The binder covered a largely helical face of the methylated-DNA-(protein)-cysteine S-methyltransferase from Candidatus Koribacter versatilis, where aromatic and aliphatic side chains lay among charged residues and a glycine-rich turn. All structures and binding effects described here were computed, not measured.

Target sequence: MRYATHVPKTDKNLFKEFLAQIRRIPRGKVATYGDVAYAAGYPGYARQVAWALHGGGGSVPWQRVVGSEGKILLTGEHGFEQRMRLQGEGVSFIGLRVDMKTHHFSFFGKKKPAKKKSAAKKR

Starting design, a 77-residue minibinder: SKLKEYYELIEELYEKYGKDNPEYARRFAIMEAPIAIAQEEGYSDEEILEDQKEILEFDKENGDSSKPFEILLKFLN

Backbone model:
């Protein structure tokens, strides 16, 4: 019942926190949706990061957010657009994936903050 | 499948509304990411479509919705 529906999936404050982390990704670097969620203190909220990007407008570098292991999650022309934007920033690909060894941005050059929210939906 | 039809509708709306509007193009391009993430997490097509409906309803309630995204919401209803 309530446990199964858990935490609300959308929240304006949550989205603002995700967008703030995305703004930190420099040109020529990428991070995963999961990385952004974890950096914001919400591990397991990768889908909600994508939702925040959908609603957040053009002020953040959305192209720099990729799937696990550098996978471009968008298909067809949408995926080509993201790839082209990243290549224009100097990002290289190994096959269909971003070369994460070279271009992965770490939000935690030092110890990461432990800003935990409920992860009940994950358990 | 309805999820495949939904993807096809996104592509159609991108072609119609997104090519000349960078903001629409960005929003359409991003909509596929939560679908892909949910598939990797083992969500069913039905659960994925419900997630999409929830975000589009959220956009509408917060004044972020526009005509092409309302078309997607109607497809999901």
């Amino acid at each position: 019942m309530r446990y199964a529906t858990h935490v609300p999936k959308t929240d304006k404050n949550l989205f603002k926190e995700f967008l703030a982390q995305i703004r930190r990704i420099p040109r020529g670097k990428v991070a995963t949706y999961g990385d952004v969620a974890y950096a914001a203190g919400y591990p397991g909220y990768a889908r909600q990061v994508a939702w925040a990007l959908h609603g957040g407008g053009g002020s953040v570098p959305w192209q720099r957010v990729v799937g696990s292991e550098g996978k471009i999650l968008l298909t067809g022309e949408h995926g080509f657009e993201q790839r082209m934007r990243l290549q224009g920033e100097g990002v290289s690909f190994i096959g269909l994936r971003v070369d994460m060894k070279t271009h992965h941005f770490s939000f935690f050059g030092k110890k990461k903050p432990a800003k935990k929210k409920s992860a009940a939906k994950k358990r | 499948s309805k999820l495949k039809e939904y993807y096809e509708l996104i592509e159609e709306l991108y072609e119609k509304y997104g090519k000349d509007n960078p903001e629409y193009a960005r929003r359409f391009a991003i909509m596929e990411a939560p679908i892909a993430i949910a598939q990797e997490e083992g969500y069913s097509d039905e659960e994925i479509l419900e997630d999409q409906k929830e975000i589009l309803e959220f956009d509408k309630e917060n004044g972020d919705s526009s005509k092409p995204f309302e078309i997607l919401l109607k497809f999901l209803n």

The binder's second helix ran across target Tyr33, Ala50, Leu53, His54, Trp62, Leu73 and Leu74. Its third helix met target Phe15 and Trp51, and its acidic side chains paired with target Arg47 and Lys71. Each trial was compared with the parent sequence, meaning the best design up to that point. All mutations were in the binder.

## Trial 1: Arg27Lys/Asp64Pro

Per the predictions, Arg27Lys/Asp64Pro appeared to be neutral. In helix 2, Arg27 had packed against and hydrogen-bonded to target His54, which lysine only grazed. The loop residue Asp64 had little contact to lose. Neither side chain seemed essential.

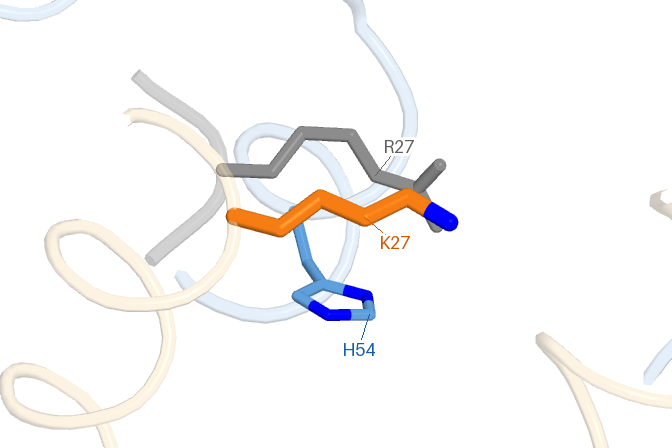
Arg27Lys beside target His54, with the old side chain gray, the new one orange and target residues blue. Dashes in these pictures mark polar contacts in a single prediction; the description keeps to bonds found in a majority of the models.

## Trial 2: Arg26Ile

Variant Arg26Ile behaved much like the parent sequence in the model. Isoleucine could not reproduce arginine's hydrogen bonds to the backbone of target Leu53 and Gly57, and kept only the packing on Gly57. Those bonds apparently added little, perhaps because water competes well for such groups.

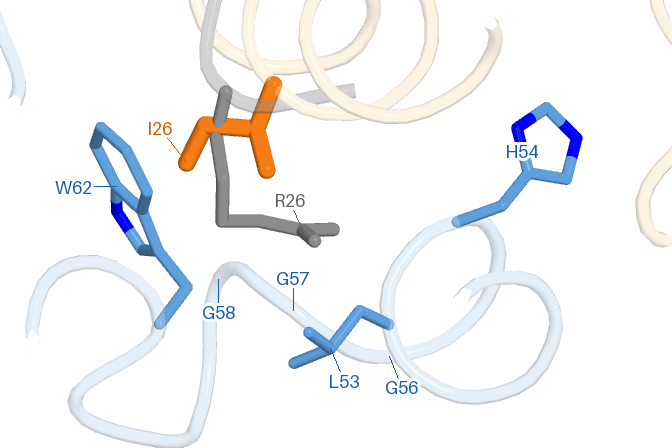
Arg26Ile near target Leu53, Gly57 and Trp62.

## Trial 3: Ala33Gln/Tyr43Lys

With Ala33Gln/Tyr43Lys introduced, the computed verdict was severe impairment. Binder Ala33, in helix 2, had rested on target Tyr33, while the loop residue Tyr43 had packed against and hydrogen-bonded to target Arg47. The variant could not be placed reliably. Crowding by glutamine and repulsion between lysine and Arg47 were both plausible causes.

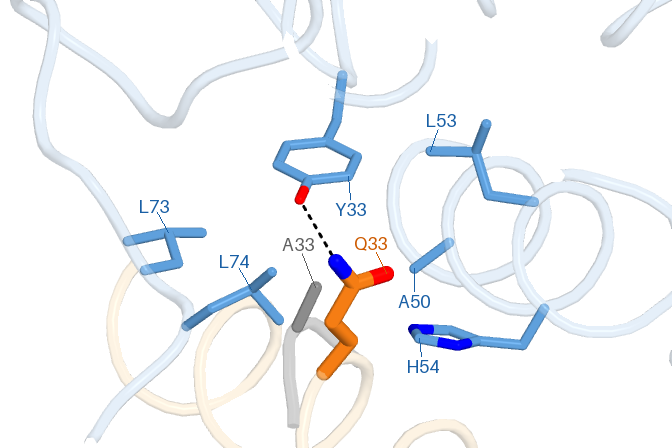
Ala33Gln among target Tyr33, Ala50, Leu73 and Leu74.

## Trial 4: Ala33Phe

The Ala33Phe change seemed to hurt predicted binding badly. Again no trustworthy complex emerged, this time from a single mutation. Phenylalanine suited the greasy surroundings chemically, so the likely problem was too little room beside target Tyr33.

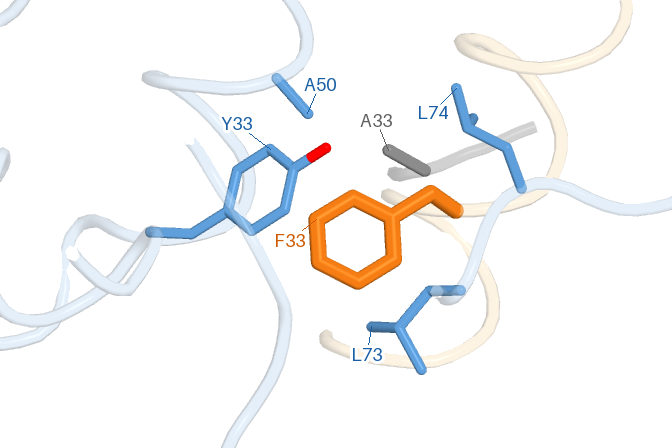
Ala33Phe among target Tyr33, Ala50, Leu73 and Leu74.

## Trial 5: Glu11Asp/Asp51Trp

Introducing Glu11Asp/Asp51Trp sharply decreased the expected affinity and left the binding mode uncertain. Glu11, in helix 1, had made no lasting contact, whereas Asp51, in helix 3, had formed a salt bridge with target Arg47 and leaned on target Trp51. Trading that small acid for a bulky ring was the likelier cause, although it was not tested alone.

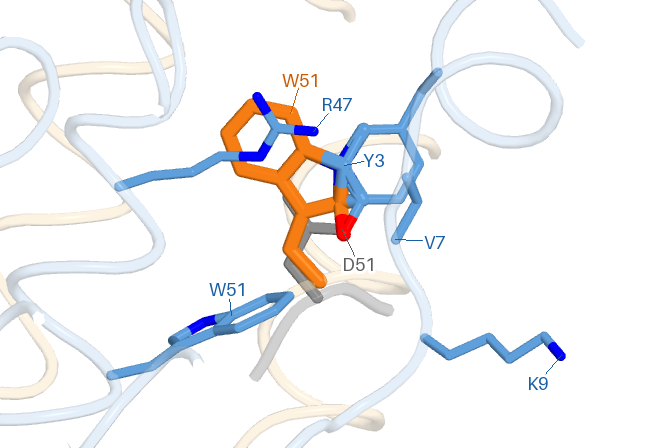
Asp51Trp near target Arg47 and Trp51.

## Trial 6: Ile37Leu/Glu40Asp

According to the model, Ile37Leu/Glu40Asp made little difference. Leucine filled the same helix 2 role as isoleucine, against target Tyr33, Ala46, Arg47 and Leu73. The shorter Asp40 lost the salt bridge to target Lys71, suggesting that this ion pair was dispensable.

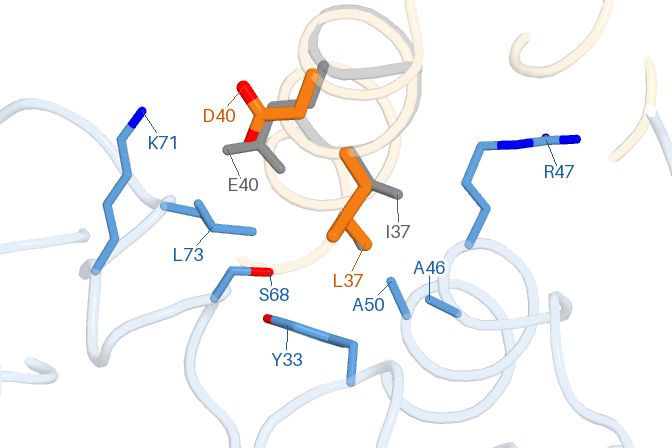
Ile37Leu/Glu40Asp near target Tyr33, Arg47, Lys71 and Leu73.

## Trial 7: Arg27Ser

Variant Arg27Ser was predicted to bind about as well as the parent sequence. Serine gave up arginine's packing on target His54 but hydrogen-bonded to that residue's backbone. A long, positive side chain appeared unnecessary here.

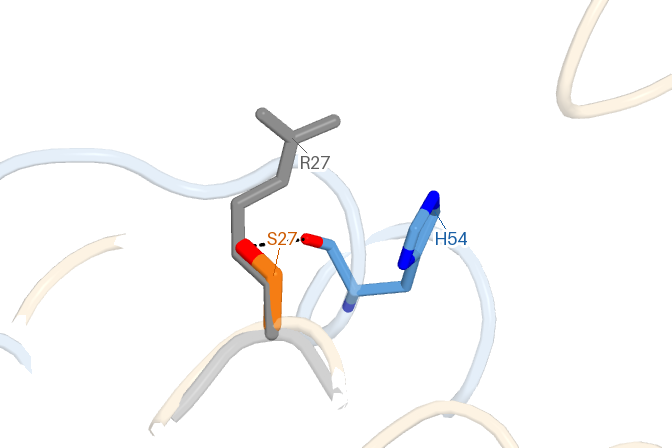
Arg27Ser beside target His54.

## Trial 8: Ile30Phe

When Ile30Phe was introduced, the computed result was a large improvement. Isoleucine, in the middle of helix 2, had touched target Leu53, His54 and Trp62. Phenylalanine kept these and also reached target Tyr33 and Leu74, probably filling a hydrophobic pocket more completely. Nearby, binder Tyr14 gained a hydrogen bond to target Glu77, while Arg27 and Glu32 lost some contacts. This variant became the parent sequence.

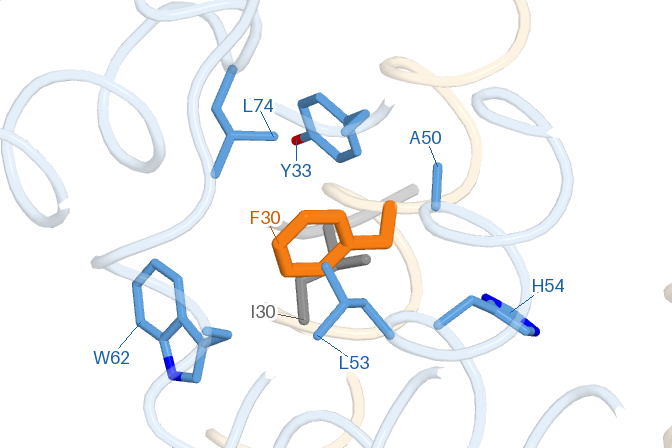
Ile30Phe among target Tyr33, Leu53, His54, Trp62 and Leu74.

## Trial 9: Phe30Val/Asp59Glu

The Phe30Val/Asp59Glu change seemed very damaging to modelled binding. Valine fell short of target Tyr33 and Leu74. In helix 3, Glu59 kept aspartate's hydrogen bond to target His54 and added another to the backbone of target Gly55. The underfilled pocket was the likelier explanation.

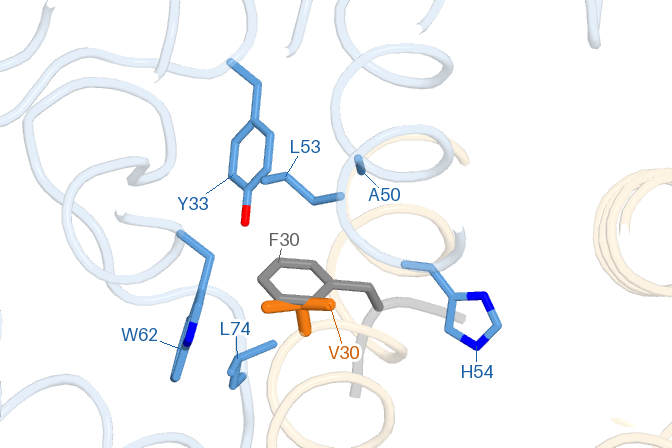
Phe30Val among target Tyr33, Leu53, His54, Trp62 and Leu74.

## Trial 10: Phe30Leu/Phe58Tyr

Introducing Phe30Leu/Phe58Tyr greatly lowered the predicted affinity. Leucine held on to target His54 and Leu74 but lost Tyr33, Leu53 and Trp62. In helix 3, Tyr58 kept target Thr10 and Lys12 but lost Lys9 and Phe15. Both sites shed packing, although the result again suggested that an aliphatic chain replaced the ring at 30 poorly.

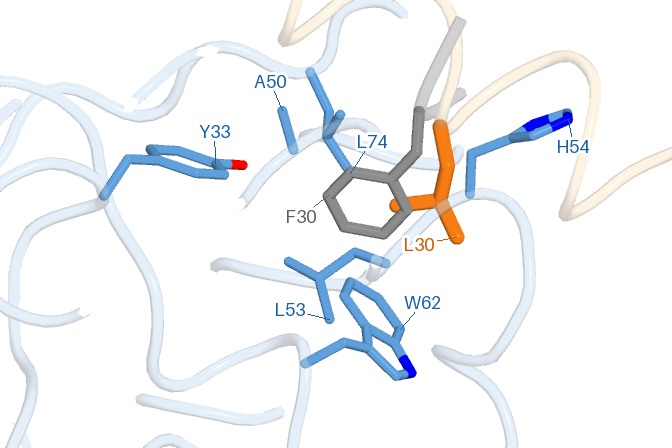
Phe30Leu among target Tyr33, Leu53, His54, Trp62 and Leu74.

## Trial 11: Glu32Lys/Ile55Met

Per the calculations, Glu32Lys/Ile55Met appeared to boost binding. Lys32 hydrogen-bonded to target Thr75, as glutamate had, despite the reversed charge. In helix 3, the longer, more flexible Met55 kept isoleucine's packing on target Phe15 and Trp51 and extended to Thr10. Binder Met31 also gained target Trp51, while Glu41 and Tyr43 lost contacts with target Arg47. Either mutation could have supplied the benefit, and both were carried forward.

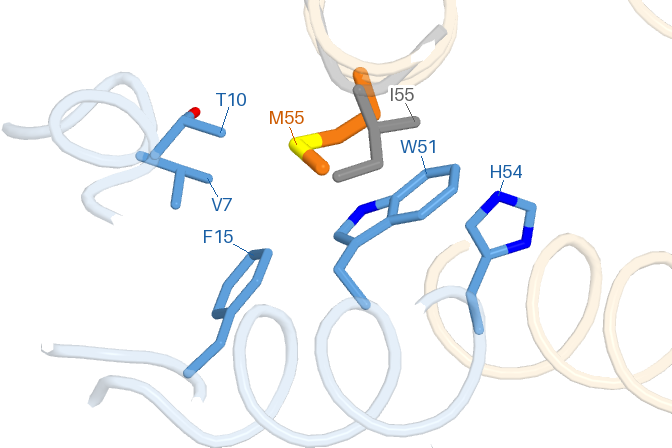
Ile55Met near target Thr10, Phe15 and Trp51.

## Trial 12: Ala33Val/Asp51Glu

Variant Ala33Val/Asp51Glu behaved as an improved binder in the model. In the parent sequence, Ala33 only brushed target Tyr33, Ala50, Leu73 and Leu74, but valine packed against them all. It seemed to fit a space too tight for phenylalanine. Glu51 kept the salt bridge to target Arg47 while losing a hydrogen bond to target Trp51. Binder Glu41 and Tyr43 regained Arg47, and Phe30 lost target Tyr33. The mutations were not separated, and both entered the parent sequence.

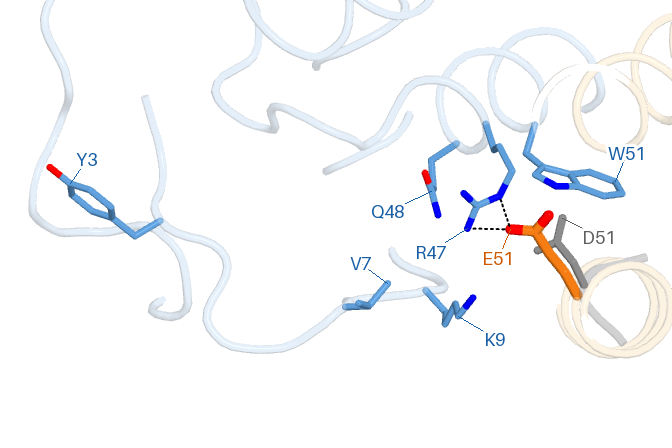
Asp51Glu near target Arg47 and Trp51.

## Trial 13: Arg27Leu/Pro34Lys

With Arg27Leu/Pro34Lys in place, the prediction was a large loss of binding. Leu27 preserved arginine's contacts with target His54. Pro34, in helix 2, had sat against target Ala50 and Trp51, whereas lysine lost Ala50 and brought a positive charge close to target Arg47. Given the earlier tolerance at 27, Lys34 was the stronger suspect.

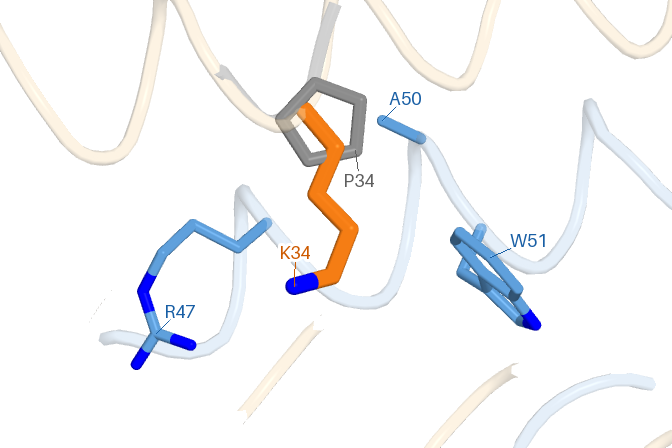
Pro34Lys near target Arg47, Ala50 and Trp51.

## Trial 14: Ala29Gly/Phe58Lys

The Ala29Gly/Phe58Lys change seemed to do little to predicted binding. Glycine loosened the packing of helix 2 on target His78. Lys58 gave up phenylalanine's contacts with target Thr10 and Phe15 but formed a salt bridge with target Asp11, which may have compensated.

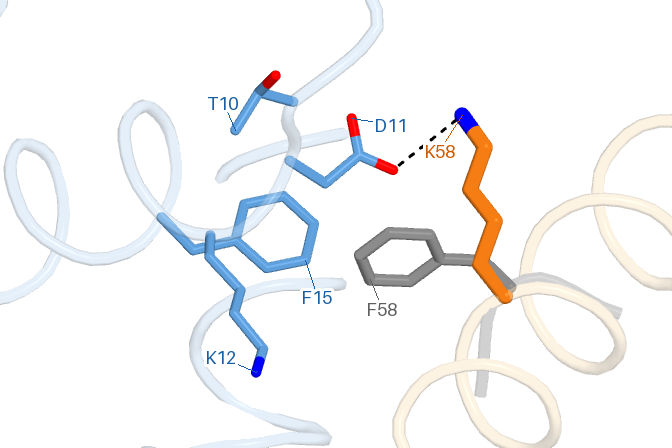
Phe58Lys near target Thr10, Asp11 and Phe15.

## Trial 15: Phe30Ser/Phe69Ala

Introducing Phe30Ser/Phe69Ala decreased the computed affinity. Serine hydrogen-bonded to target His54 but left Leu53, Trp62 and Leu74 without their partner. Phe69, in helix 4, had scarcely reached His54, and alanine made no steady contact. The emptied pocket probably mattered most, although the contacts did not explain why this loss was milder than those with valine or leucine in an earlier parent sequence.

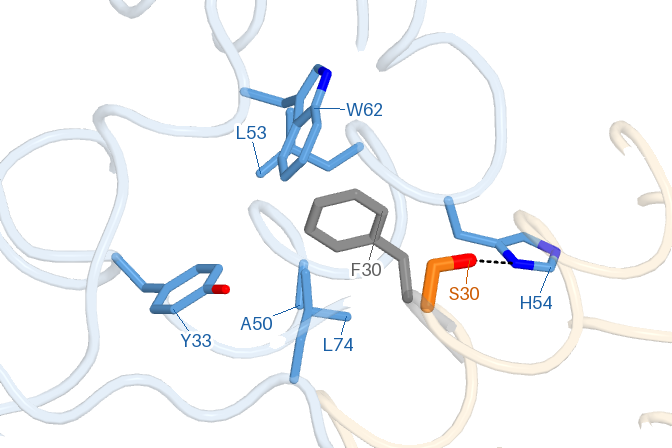
Phe30Ser among target Leu53, His54, Trp62 and Leu74.

## Trial 16: Tyr7Arg

In the predictions, Tyr7Arg appeared to be neutral. Tyr7, in helix 1, had only skimmed target Thr75, and arginine found no stable partner, as might be expected on the fringe of an interface.

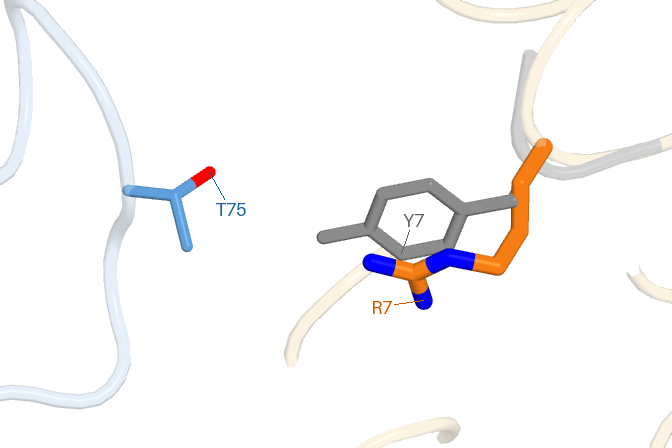
Tyr7Arg near target Thr75.

## Trial 17: Arg26His

Variant Arg26His was modelled as roughly equivalent to the parent sequence. Histidine kept the hydrogen bond to the backbone of target Leu53 and the packing on Gly57, lost Gly55 and Gly58, and picked up Trp62. As with isoleucine, this spot beside the glycine-rich turn seemed permissive.

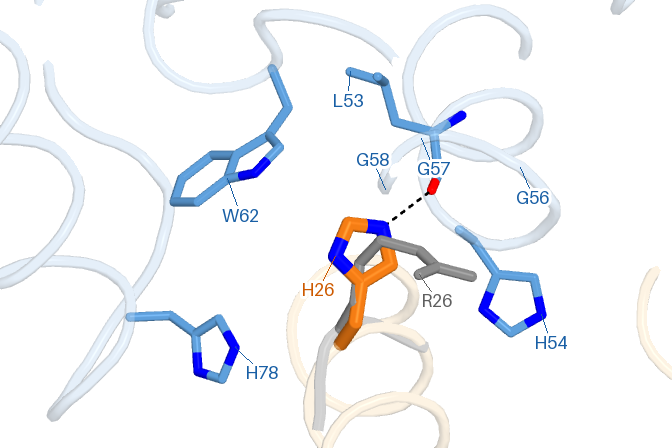
Arg26His near target Leu53, Gly57, Gly58 and Trp62.

## The best design and what the target favored

The best design came from trial 12 and carried Ile30Phe/Glu32Lys/Ala33Val/Asp51Glu/Ile55Met. It was predicted to bind far better than the starting design, with a confidently modelled interface.

Final sequence: SKLKEYYELIEELYEKYGKDNPEYARRFAFMKVPIAIAQEEGYSDEEILEEQKEMLEFDKENGDSSKPFEILLKFLN

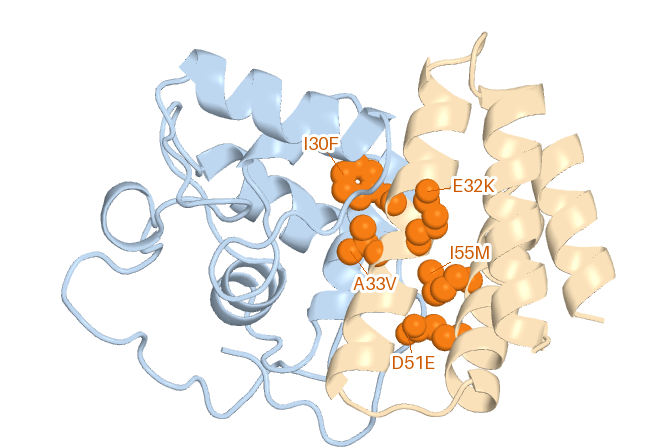
The final complex, with the target pale blue, the binder pale orange and the side chains that differ from the start as orange spheres.

Above all, the predictions favored well-sized hydrophobic side chains along the binder's second helix. Position 30 did best with phenylalanine against target Leu53, His54, Trp62 and Leu74, the only gain traced to a single mutation. Binder position 33 suited a small residue such as valine, Pro34 fitted against target Ala50 and Trp51, and position 37 accepted isoleucine or leucine.

Around that core, the favored designs had an acid at binder position 51, supported by Glu41 and Tyr43, facing target Arg47. They also had Met55 against target Phe15 and Trp51, which arrived together with Lys32. Binder positions 7, 26, 27 and 40 tolerated change, and position 58 accepted lysine beside target Asp11.

The predictions argued against bulk at binder position 33 and, from paired mutations only, against shrinking Phe30, replacing the acid at 51 with a large ring, or placing positive charge near target Arg47.